The target was Immunity protein 74, from Bacteroidota.

Target sequence: MKVEYSILTPSTMKIIVDNKKEMYIQGEGTTEPKFYADIDSIKNWEPPYEQEPITENEKKEIISSIEKASKKGKIPIIFD

Starting nanobody sequence: QVQLVETGGGLVQPGGSLRLSCTASGFTFYFYLMNWVRQAPGKGLEWLSSITSNSIFILYADSVKGRFTISRDNAKNTLYLQMNSLQPDDTAVYFCAKGKKPARPGDYAYWGQGTQVTVSS

Every structure and binding effect here was a computer model's presumably reasonable guess, and none was measured.

## Variant 1: positions 52 and 100

We began with two binder mutations, p.Thr52Arg and p.Lys100Tyr. Thr52, in CDR2, had hydrogen-bonded to target Glu67, while Lys100, in CDR3, had rested against target Asp80. With both made, recognition of the target was predicted to deteriorate. No reliable binding arrangement emerged, and neither mutation could be blamed alone.

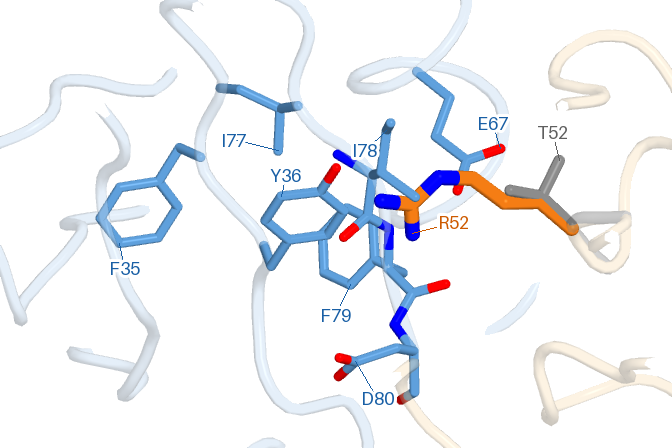
Here p.Thr52Arg is overlaid on the earlier pose near target Glu67, with the old side chain gray, the new one orange and target residues blue. Dashes in these pictures mark polar contacts in a single prediction; the text counts only contacts that most of the models share.

## Variant 2: position 33

In CDR1, p.Leu33Arg replaced a leucine lying against target Asp80. In the model, it rendered the binder less sticky. Its placement became uncertain, so an acidic neighbour was apparently not enough to make arginine fit.

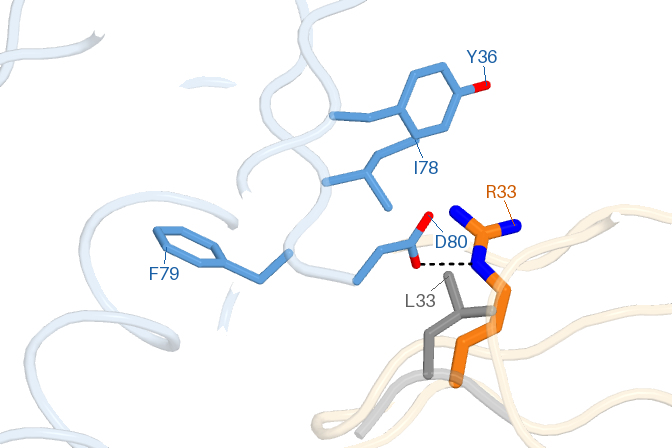
The p.Leu33Arg site is shown with target Ile78 and Asp80.

## Variant 3: positions 33 and 100

Next, p.Leu33Asn and p.Lys100Arg changed both binder residues touching target Asp80. Probably, the prediction said, they left the binder holding less tightly. No dependable pose explained why, and the starting design remained the running best.

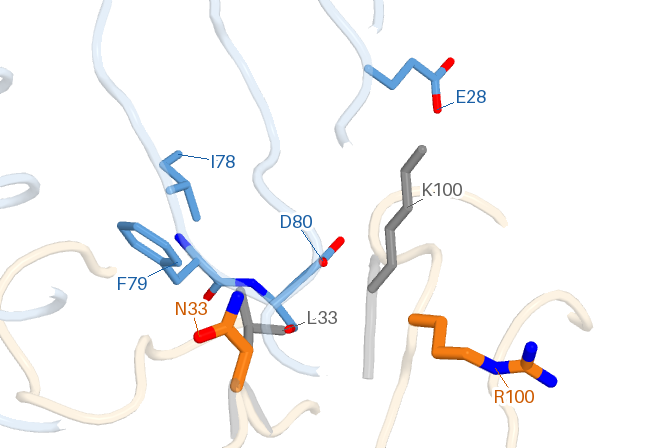
Both p.Leu33Asn and p.Lys100Arg are overlaid on the earlier pose near target Asp80.

## Variant 4: position 101

The CDR3 mutation p.Lys101Arg replaced a lysine with no lasting target contact. Set against the target, it gave a predicted gain in affinity and became the running best. Arg101 formed a salt bridge with target Glu28, lay against Tyr36 and made a backbone hydrogen bond with Asp80. Binder Lys100 also gained a salt bridge to target Asp38. Arginine's broad, flat charged group plausibly suited an acid beside an aromatic ring.

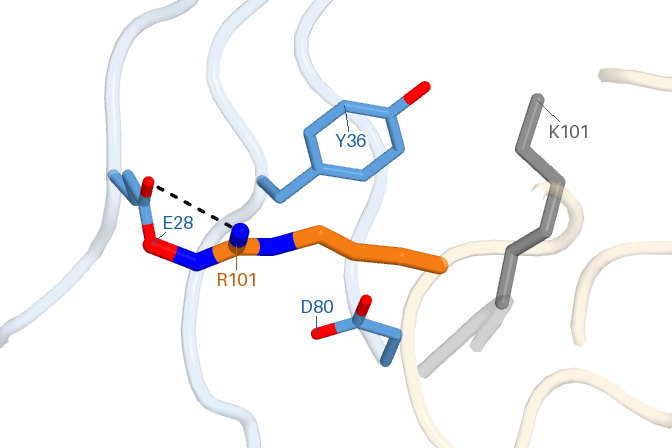
Target Glu28, Tyr36 and Asp80 accompany p.Lys101Arg.

## Variant 5: position 100

Then p.Lys100Arg came alone, replacing the lysine that paired with target Asp38 and touched Asp80. With this made, recognition was expected to continue essentially unaltered, and the running best stood. Arg100 only grazed Asp80, and binder Tyr30 lost a hydrogen bond to target Glu56. Keeping the positive charge may have cushioned the lost contacts.

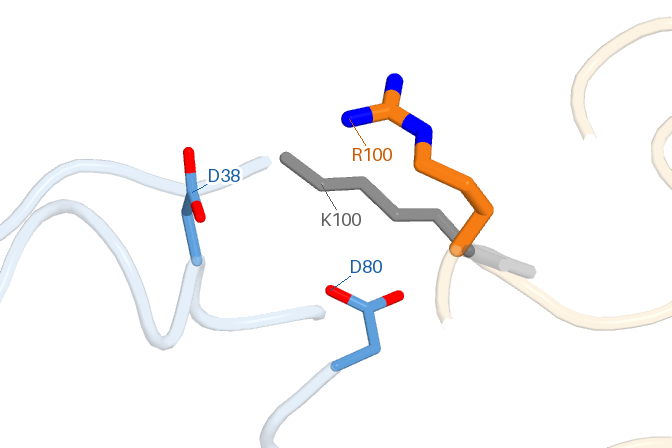
Target Asp38 and Asp80 are drawn with p.Lys100Arg.

## Variant 6: position 57

In CDR2, p.Phe57Arg replaced a ring nestled against target Glu67, Lys71, Pro76 and Ile78. It probably left the binder holding far less tightly, according to the model. No trustworthy pose remained. This largely nonpolar patch, including the carbon stems of charged residues, likely accommodated arginine poorly.

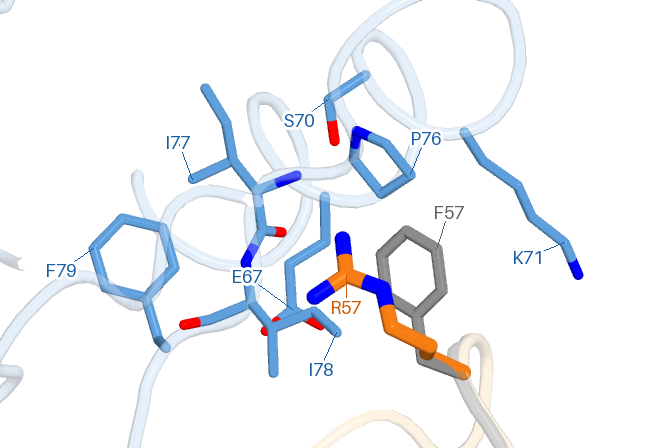
Here p.Phe57Arg is overlaid on the earlier pose beside target Glu67, Lys71, Pro76 and Ile78.

## Variant 7: position 106

The CDR3 mutation p.Gly106Asn changed a glycine without a consistent target partner. The computed result was a gain in affinity, and it was carried forward. Asn106 found no regular partner either, so the contacts did not explain the gain.

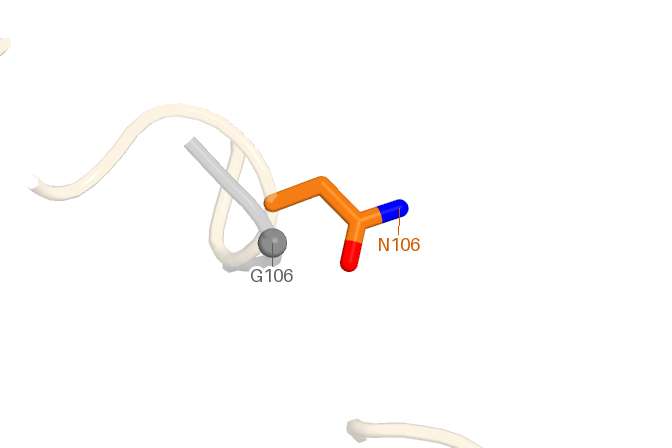
The p.Gly106Asn site appears with no target residue near enough to draw.

## Variant 8: position 100

With p.Lys100Glu, the lysine facing target Asp38 and Asp80 became an acid. Once that was done, predicted recognition deteriorated sharply. The binder could not be placed reliably, plausibly because the two aspartates repelled the glutamate.

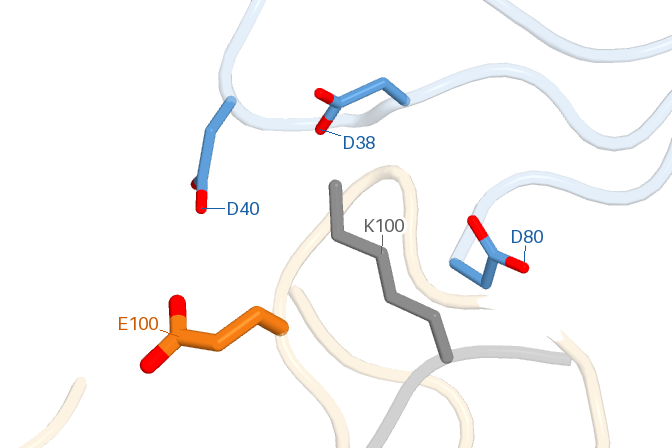
Here p.Lys100Glu is overlaid on the earlier pose near target Asp38, Asp40 and Asp80.

## Variant 9: position 57

Back in CDR2, p.Phe57Ile removed the ring touching target Glu67, Lys71, Pro76 and Ile78. As modelled, it made the binder less sticky. Isoleucine reached only Ile78, suggesting that the patch needed the ring's breadth as well as its hydrophobicity.

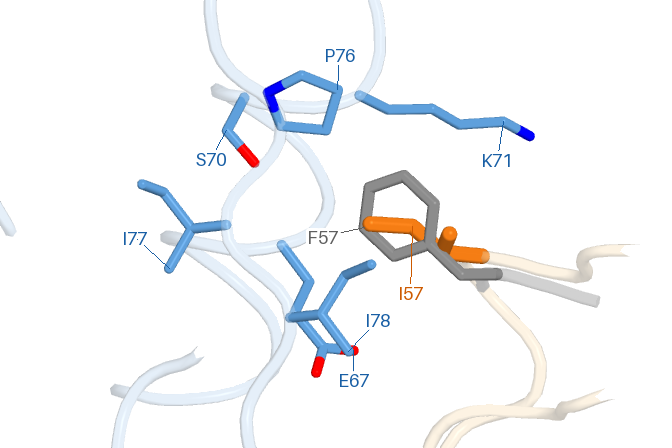
Target Glu67, Lys71, Pro76 and Ile78 frame p.Phe57Ile.

## Variant 10: position 32

In CDR1, p.Tyr32Leu replaced a tyrosine that leaned on target Ile39 and Asp40 and hydrogen-bonded to the latter. The binder was probably left holding less tightly, by the model's estimate. Leucine kept no stable target contact, presumably lacking both the reach and the hydroxyl.

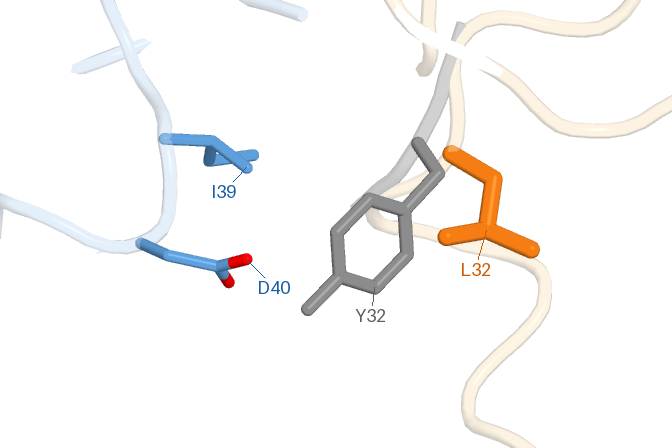
The p.Tyr32Leu site is shown with target Ile39 and Asp40.

## Variant 11: position 54

The CDR2 mutation p.Asn54Thr replaced an asparagine that merely brushed target Lys60 and Ser64. This variant showed a predicted gain in affinity and became the running best. Thr54 settled against Ser64 and hydrogen-bonded to target Glu67. Its compact, hydroxyl-bearing side chain seemed to fit this helix more closely.

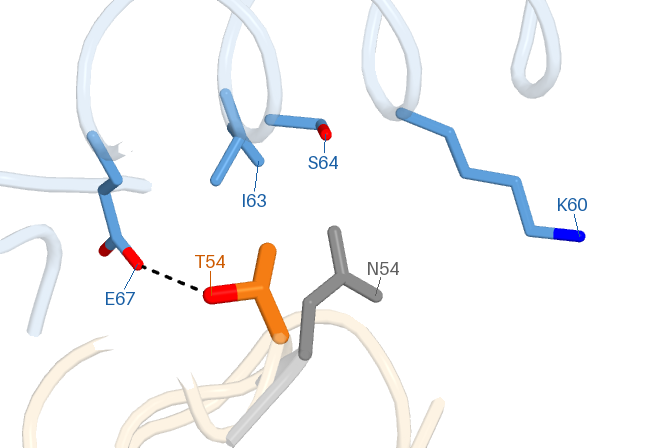
Target Lys60, Ser64 and Glu67 accompany p.Asn54Thr.

## Variant 12: position 101

Next, p.Arg101Lys restored lysine where arginine had paired with target Glu28 and rested on Tyr36. With this reversal, recognition was predicted to deteriorate greatly. Lysine held neither contact, which suggested that arginine's shape mattered beyond its charge.

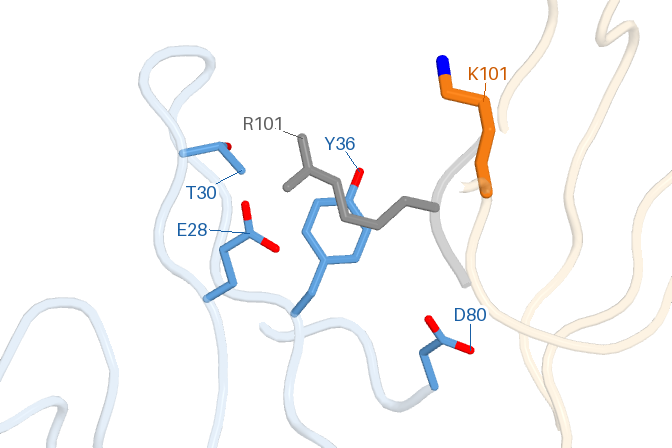
Target Glu28, Tyr36 and Asp80 are drawn with p.Arg101Lys.

## Variant 13: position 100

The mutation p.Lys100Ile put a hydrophobic residue where lysine had bridged to target Asp38 and touched Asp80. In the prediction, it rendered the binder less sticky. Ile100 only skimmed Asp80. Binder Arg101 gained a salt bridge to that aspartate, apparently too little to offset the lost Asp38 pairing.

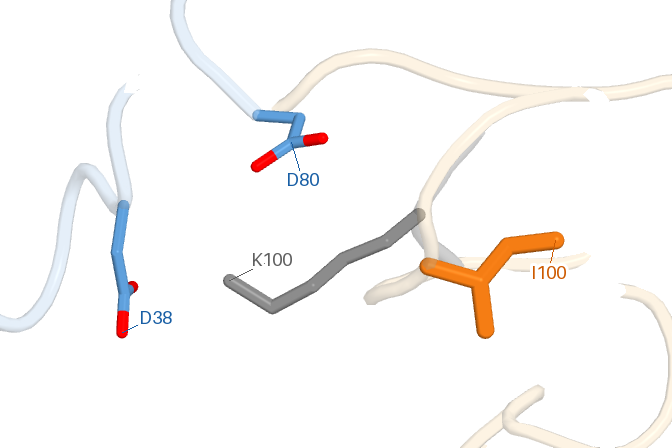
The p.Lys100Ile site is shown with target Asp38 and Asp80.

## Variant 14: position 32

With p.Tyr32Phe, the ring contacting target Ile39 and Asp40 shed its hydroxyl. That probably left binding less tight, the model indicated. Phe32 still touched Ile39 but no longer Asp40, pointing to the value of tyrosine's hydrogen bond.

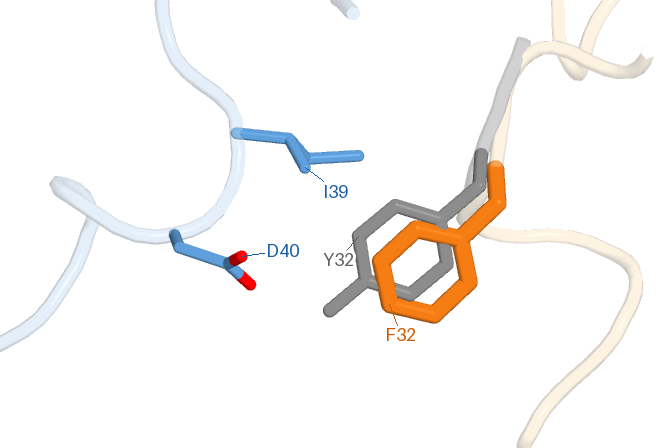
Target Ile39 and Asp40 accompany p.Tyr32Phe.

## Variant 15: positions 30 and 100

Here p.Tyr30Asp came with p.Lys100Arg. Tyr30, in CDR1, had hydrogen-bonded to target Glu56 and touched Lys60, while binder Lys100 had paired with target Asp38 and touched Asp80. Together they brought a computed gain in affinity, and both entered the running best.

Asp30 formed a salt bridge with target Lys60. Arg100 bridged to both aspartates and hydrogen-bonded to the backbone of target Tyr36, although binder Phe31 lost contact with target Ile63. Better charge pairing was a likely reason. Yet p.Lys100Arg alone had been neutral in an earlier background, and p.Tyr30Asp was never tried alone, so the credit could not be divided.

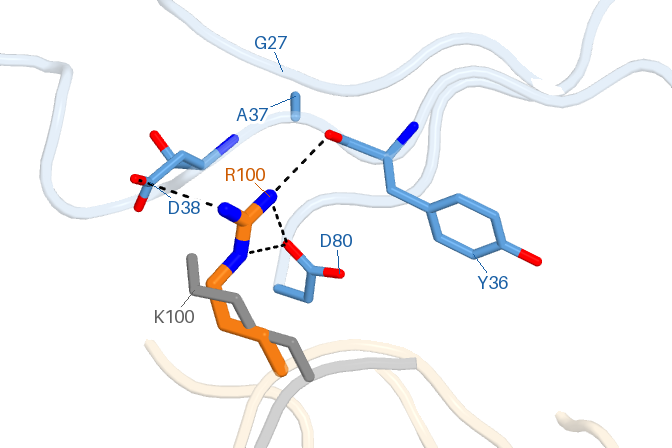
The p.Lys100Arg site is shown with target Tyr36, Asp38 and Asp80.

## Variant 16: position 32

The mutation p.Tyr32Met put a flexible chain in place of the tyrosine contacting target Ile39 and Asp40. With it made, recognition was expected to deteriorate severely. Met32 retained only Ile39. Binder Phe31 picked up contact with Ile39 too, but binder Arg100 lost its hydrogen bond to target Tyr36 and its packing against Asp38. The disturbance therefore seemed to spread into CDR3.

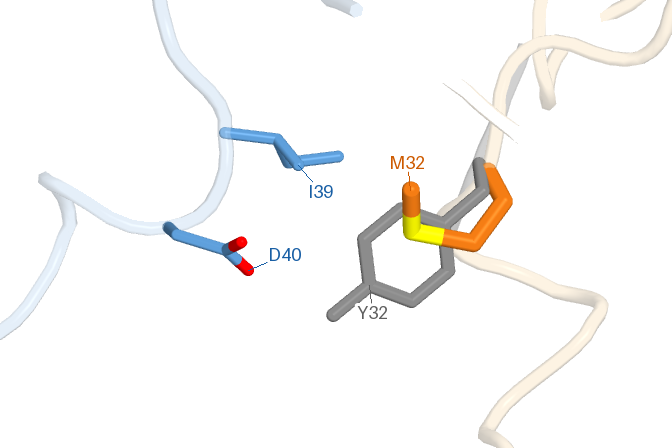
Target Ile39 and Asp40 are drawn with p.Tyr32Met.

## The overall best and what the target wanted

Variant 15 was the overall best, predicted to bind far better than the start. It carried p.Tyr30Asp, p.Asn54Thr, p.Lys100Arg, p.Lys101Arg and p.Gly106Asn.

Final sequence: QVQLVETGGGLVQPGGSLRLSCTASGFTFDFYLMNWVRQAPGKGLEWLSSITSTSIFILYADSVKGRFTISRDNAKNTLYLQMNSLQPDDTAVYFCAKGRRPARPNDYAYWGQGTQVTVSS

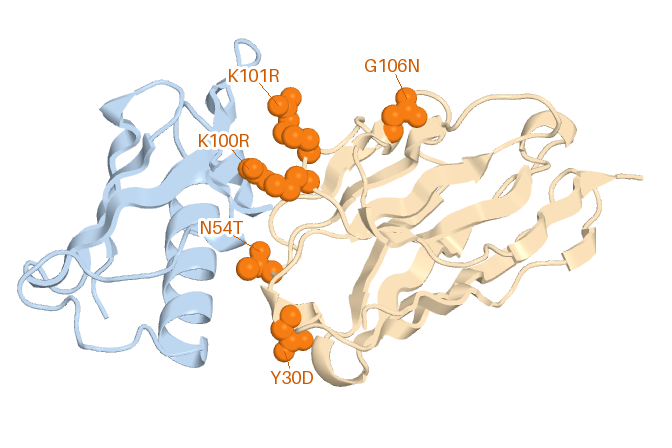
The whole final complex shows the target in pale blue, the binder in pale orange and the side chains changed from the start as orange spheres.

The predictions favored positive charge in CDR3, facing the target's acidic strands: arginine specifically at binder position 101, for target Glu28 and Tyr36, and lysine or arginine at 100, for Asp38 and Asp80. They also favored two binder aromatics, Tyr32 with its hydroxyl reaching target Asp40, and Phe57 spread across the patch around target Pro76 and Ile78.

Along the target's helix, the favored binder offered Thr52 and Thr54 to Glu67, and Asp30, tested only alongside Arg100, to Lys60. It kept Leu33 against target Asp80, while its Asn106 helped for unexplained reasons. The predictions argued against an acidic or hydrophobic residue at binder position 100, lysine at 101, arginine at 33, losing the ring at 57 and giving up the tyrosine at 32.